The target is Rho termination factor-like N-terminal domain-containing protein.

Target sequence: MRKYEKMNQVYTVQEGSLLEAQLIADGFEEVIEDGQIAEILATYSLSEMTLAELKALAKEKGIEGYSTKSKDELLEVLNGQI

Starting nanobody, numbered sequentially rather than by an antibody scheme: EVQLQASGGGLVQPGGSLRLSCAASGITVSTYNMSWYRQAPGKQREVVATIESDGYTWYQDSVEGRFTISRDMAKNTVYLQMNSLKPEDTAVYFCNARPDFYFRDRYWGQGTQVTVSS

A model of the two together, with the target as the first chain:
């Protein structure tokens, strides 16, 4: 199950479902929980992480302006922090 | 059954071009993060380019400006256009499909050999 949010709306949906595709198309963003971040870091290099995963990691690390950064910008900042 | 069929590899001279194709069945490429990886002899497999489900593209520094990842929704196919090829691009190239935010059920295609030699 994945959790998606937009403004004050939150939905939890099955991975790969039509509902998930509709939420993504409507501009909902996945909520990556703290436990998922630890698992992602244990599994993938930073370069293998999605933009959303890198933003969630940057947010956890307290990096300003993370929401507007590109993947290359996030990789540069995060390599110094982890 | 999910299948990723990679093709389009070959032998090419430095400065040449190749276009790799990854035809998918059992998944819809628009709902997955699609990546090209490569593995040169004696080296670890590395991610070269990614097109995320929402269309965001990323490239490894060594190929940025030379490689272009794209997808054709009607053919359920992902492409890697490789221009200005160098000997260091010589590797087996793999297509990979990863669901958004959950990486446990990712899929791999068989590799296609790219050899850049004069």

All structures and binding changes here are computed by a model, not measured.

## Round 1: R98Y

In the binder's CDR3, R98 lies against target Y44, hydrogen-bonds to the E48 backbone and forms a salt bridge with E53. Versus the running best, still the starting design, R98Y is predicted to bind far worse. The variant cannot be placed reliably. Tyrosine cannot make the salt bridge, which probably contributes.

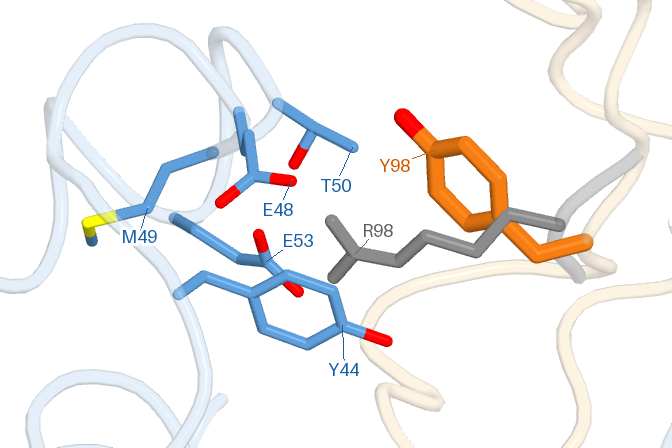
R98Y on the earlier pose, with the old side chain gray, the new one orange and target residues, including Y44, E48 and E53, blue. In every panel, a dashed line is a polar contact in that particular model; the description keeps to bonds found in a majority of the models.

## Round 2: P99K+F101L

Further along CDR3, P99 grazes target R2, while F101 contacts R2, E30 and I32. After P99K+F101L, the predicted affinity is higher, and this becomes the running best. L101 now rests on target I40, and binder N33 picks up target T50. K99 sits near the like-charged R2, hardly an obvious benefit. The loop may be settling differently, but neither mutation can be credited alone.

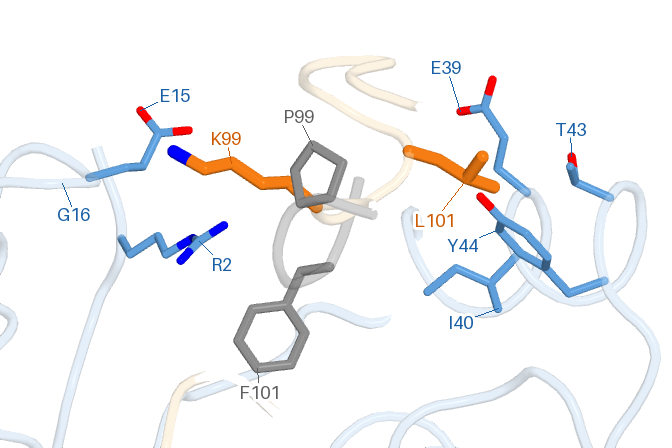
P99K+F101L on the new pose, with target R2, I40 and Y44.

## Round 3: N33Q

N33, in CDR1, leans on target T50. With N33Q, modelled binding comes out far weaker than for the running best. No dependable binding geometry emerges. The amide is preserved, so the extra methylene may be more than this spot accommodates.

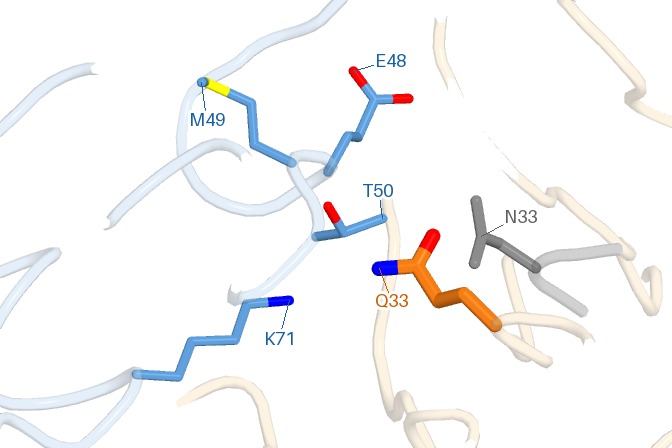
N33Q with target E48, M49, T50 and K71.

## Round 4: T31R+S53M

T31 in CDR1 touches target G16, and S53 in CDR2 has no consistent partner. T31R+S53M brings essentially no predicted change from the running best and is not kept. R31 hydrogen-bonds to the backbone of target A25, and M53 meets target E29. These peripheral contacts apparently offer little net benefit.

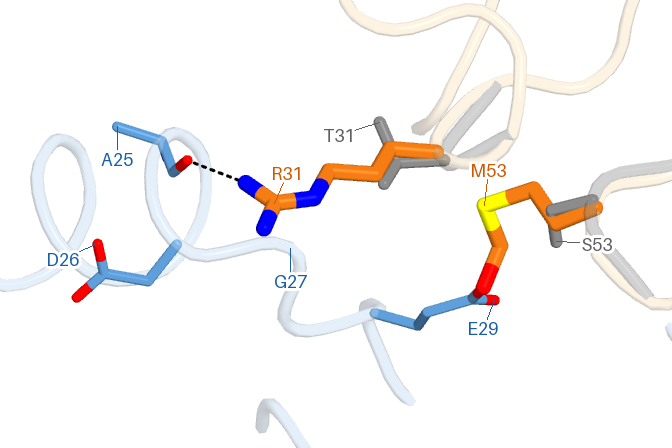
T31R+S53M on the new pose, with target A25 and E29.

## Round 5: F103V+R106G

In the current CDR3, F103 makes no persistent contact, while R106 lies against target Y44. Versus the running best, F103V+R106G is expected to bind far worse. The model finds no convincing placement. Glycine removes the side chain at Y44 and could loosen the loop, though valine may share the blame.

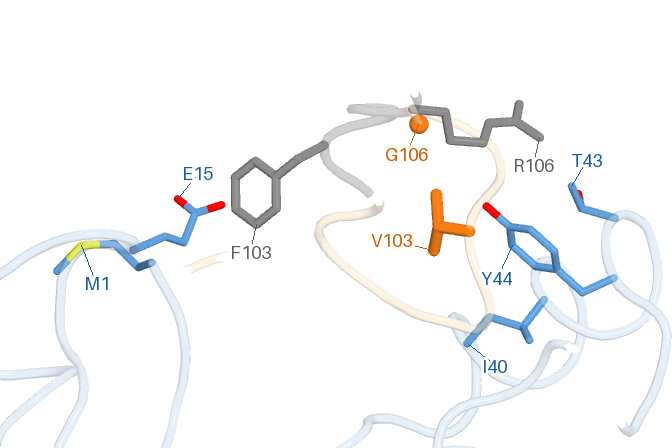
F103V+R106G on the earlier pose, with target I40, T43 and Y44.

## Round 6: N33Y

This mutation puts a ring where binder N33 meets target T50. After N33Y, the computed affinity is far lower, and the complex is poorly defined. Both glutamine and tyrosine are larger than asparagine, which suggests limited room beside T50.

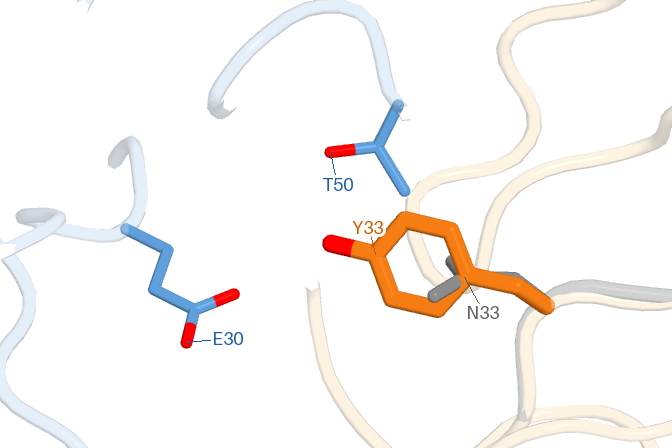
N33Y on the earlier pose, with target E30 and T50.

## Round 7: D54M+W58R

In CDR2, D54 only brushes target I24, whereas W58 covers target K71 and L75 and hydrogen-bonds to D72. With D54M+W58R, predicted binding comes out far weaker than for the running best. There is no trustworthy structure to inspect. Trading the indole for a positive charge beside K71 is a plausible cause, but D54M is not ruled out.

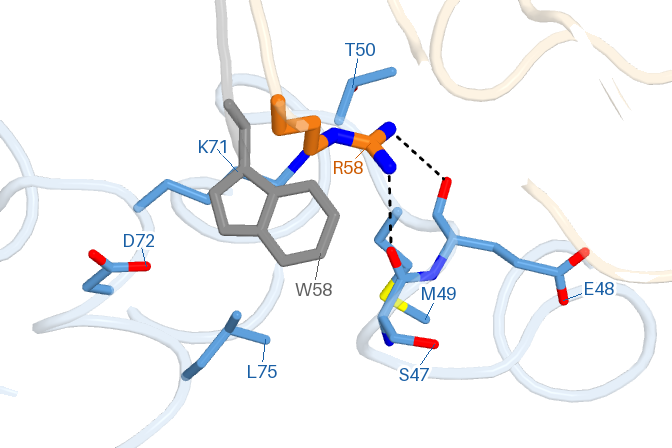
W58R with target K71, D72 and L75.

## Round 8: W58Y

Here binder W58 changes alone, keeping an aromatic at the position facing target K71, D72 and L75. W58Y is a large predicted regression from the running best, with no reliable docking. Aromatic character seems insufficient: the indole probably supplies both a broad packing face and a well-placed hydrogen-bond donor.

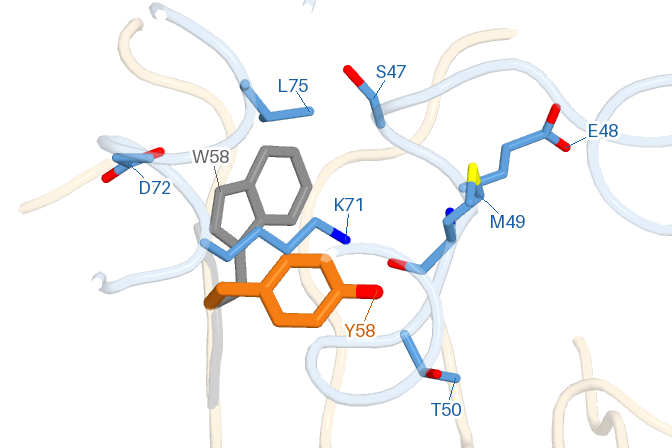
W58Y on the earlier pose, with target K71, D72 and L75.

## Round 9: D100S+Y102H

In CDR3, D100 sits near the similarly negative target E30, and Y102 skims target Q36. Versus the running best, D100S+Y102H is predicted to bind better, and both mutations carry forward. S100 lightly touches target R2, T50 and E53, while H102 has no regular partner. Relief of charge repulsion is a reasonable explanation, although the two effects are not separated.

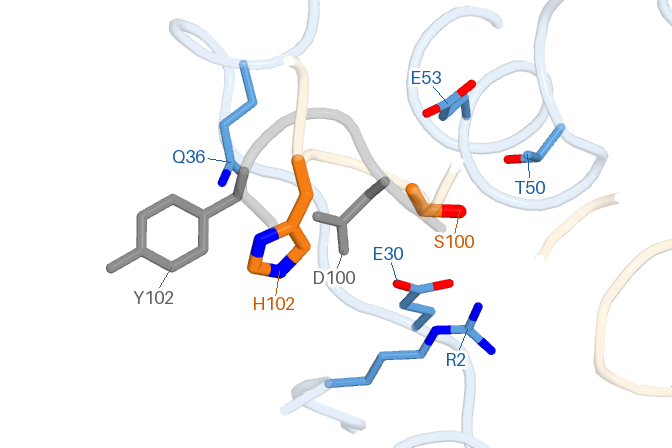
D100S+Y102H with target R2, E30, Q36, T50 and E53.

## Round 10: Y56K

Y56 in CDR2 rests against target L51 and K71 and hydrogen-bonds to the K71 backbone. After Y56K, the modelled affinity is far lower. K56 retains L51 but loses K71, and a new contact between binder L101 and target R2 does not compensate. A flexible, positive chain is probably a poor substitute for a phenol ring beside a target lysine.

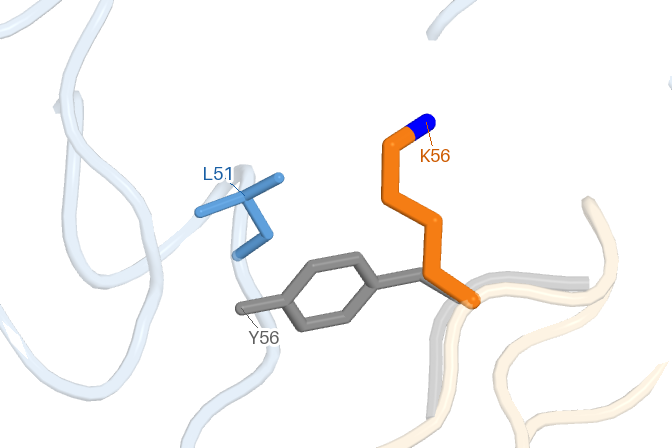
Y56K on the new pose, with target L51.

## Round 11: S53F+Y56D

Binder S53 now hydrogen-bonds to target R2, and Y56 still spans target L51 and K71. With S53F+Y56D, computed binding comes out weaker than for the running best. F53 exchanges the hydrogen bond for packing against target I24, and D56 disengages. An opposite charge does not hold K71 here, suggesting that tyrosine's shape and reach matter, though either mutation could contribute to the loss.

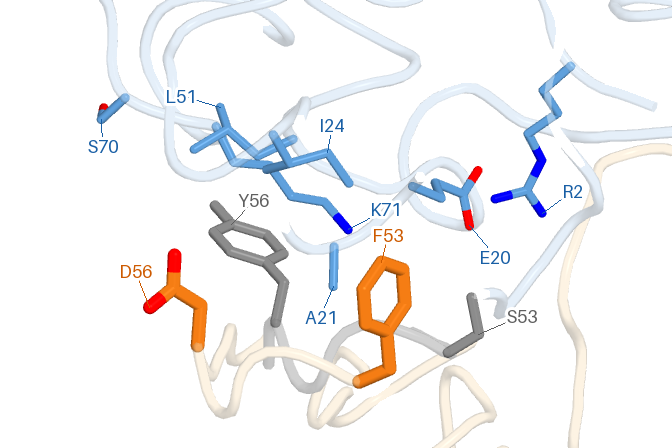
S53F+Y56D with target R2, I24, L51 and K71.

## Round 12: R98E

This mutation reverses the charge of binder R98, which engages target Y44, the E48 backbone and E53. R98E is a steep predicted regression from the running best and leaves the binding mode uncertain. A carboxylate would probably be repelled by those glutamates. Together with R98Y, this argues for a long, positive hydrogen-bond donor.

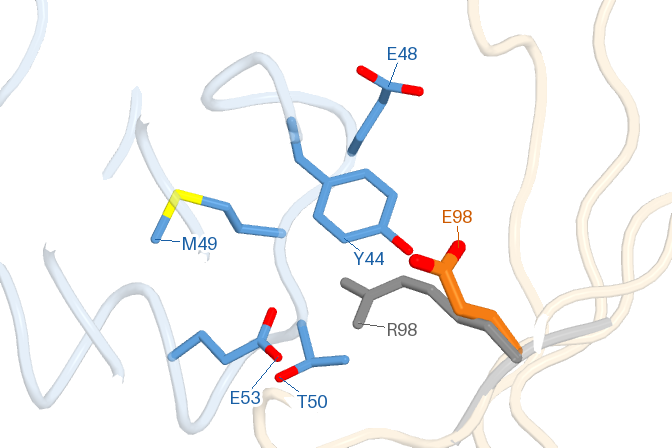
R98E on the earlier pose, with target Y44, E48 and E53.

## Round 13: L101F

Binder L101 currently contacts target I32 and Q36, and this mutation restores the starting residue. Versus the running best, L101F is predicted to bind better, and it is kept.

F101 nestles among target I32, I40, A52, E53 and A56, with its backbone hydrogen-bonding to Q36 and E53. Binder S100 gains a hydrogen bond to target T50 and packing against E53, while binder H102 hydrogen-bonds to target E30. The larger ring appears to fill this mostly hydrophobic patch better. Its partners differ considerably from those at the start, so the mutated neighbours may have changed how the loop presents it.

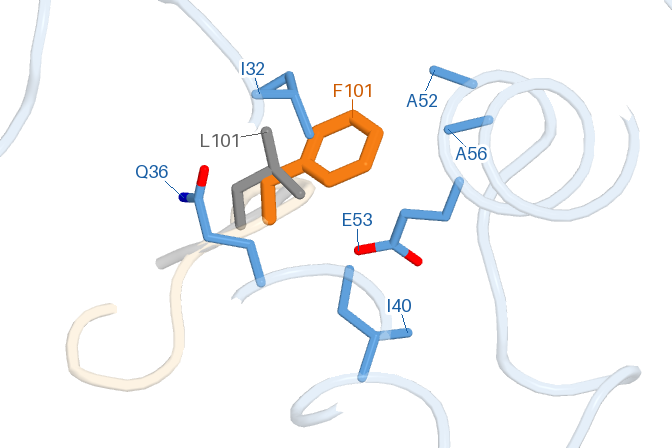
L101F on the new pose, with target I32, I40, A52, E53 and A56.

## Round 14: F103L

Binder F103 now lies along target E39, I40, T43 and Y44. After F103L, the predicted affinity is higher, making this the running best. L103 keeps only T43 and Y44, binder F101 loses target I40, and binder H102 loses its bond to target E30. The contacts do not explain the gain.

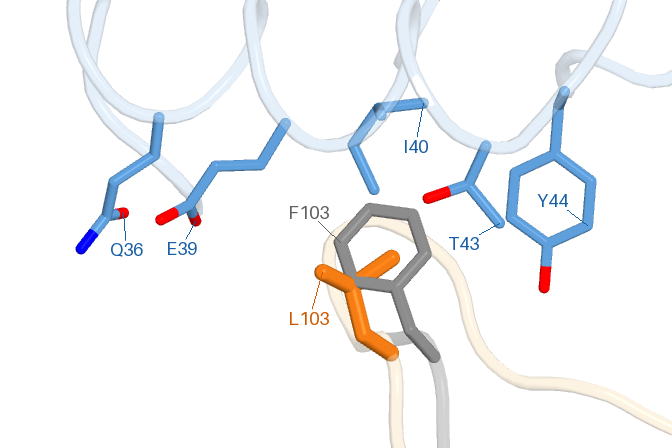
F103L with target E39, I40, T43 and Y44.

## Round 15: Y56H+F101L

Binder Y56 holds target L51 and K71, while F101 sits among target I32, I37, A52, E53 and A56. With Y56H+F101L, modelled binding comes out far weaker than for the running best.

H56 keeps only L51. L101 touches target E30, I32 and E53 and retains the backbone hydrogen bond to E53, but gives up I37, A52 and A56. Losses at either site could be responsible, and added contacts from binder S100, L103 and R106 do not offset them.

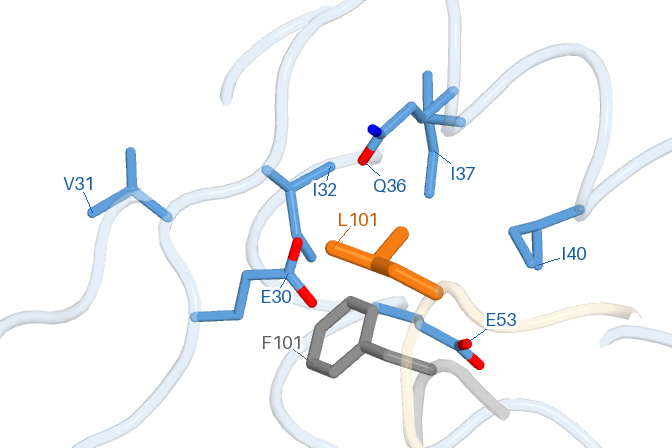
F101L with target E30, I32, I37 and E53.

## Round 16: Y56R+L103V

These mutations replace binder Y56, against target L51 and K71, and binder L103, against target T43 and Y44. Y56R+L103V is a predicted regression from the running best.

R56 touches only L51, and V103 shifts to target E39, I40 and T43. Binder R98 swaps its hydrogen bond to the target E48 backbone for one to Y44. The effects are entangled, but every replacement of Y56 loses K71, making that a likely contributor.

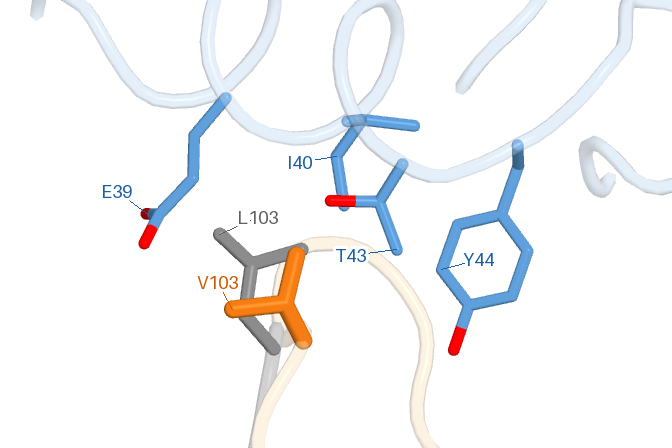
L103V on the new pose, with target E39, I40, T43 and Y44.

## The resulting design

The best design overall comes from round 14: EVQLQASGGGLVQPGGSLRLSCAASGITVSTYNMSWYRQAPGKQREVVATIESDGYTWYQDSVEGRFTISRDMAKNTVYLQMNSLKPEDTAVYFCNARKSFHLRDRYWGQGTQVTVSS

It carries P99K+D100S+Y102H+F103L, all in CDR3, with position 101 back to phenylalanine. It is predicted to bind far better than the start, with moderate confidence in the modelled interface.

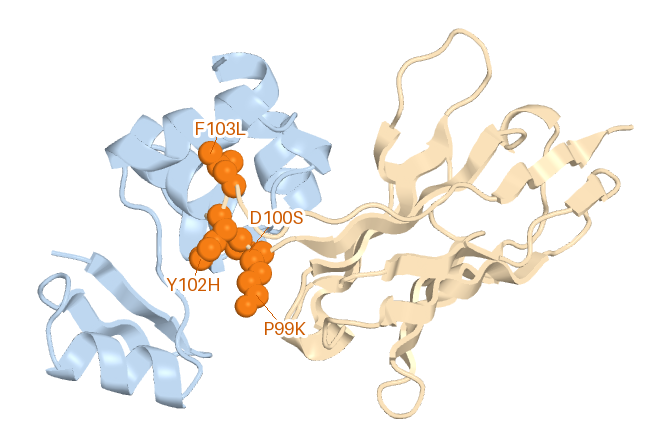
The final complex, with the target pale blue, the binder pale orange and side chains that differ from the start as orange spheres.

Against this target, the predictions favor keeping three binder anchors. Arginine at 98 links target Y44, E48 and E53. Tryptophan at 58 covers target K71 and L75 while bonding to D72, and tyrosine at 56 spans target L51 and K71. A compact asparagine at 33 suits target T50. Binder Y37, V47 and E52 also contact the target stretch from S47 to L51, but their importance is untested, as is the cost of having binder D61 and E64 near target D72.

In the final CDR3, the predictions favor phenylalanine at 101 for the hydrophobic patch around target I32, A52 and A56, and leucine at 103 against target T43 and Y44. A small, neutral serine at 100 fits beside target T50 and E53, although, like K99 and H102, it is never tested alone. They disfavor enlarging residue 33, replacing the CDR2 aromatics with charged or smaller side chains, removing the positive charge at 98, and shortening residues 103 and 106 together.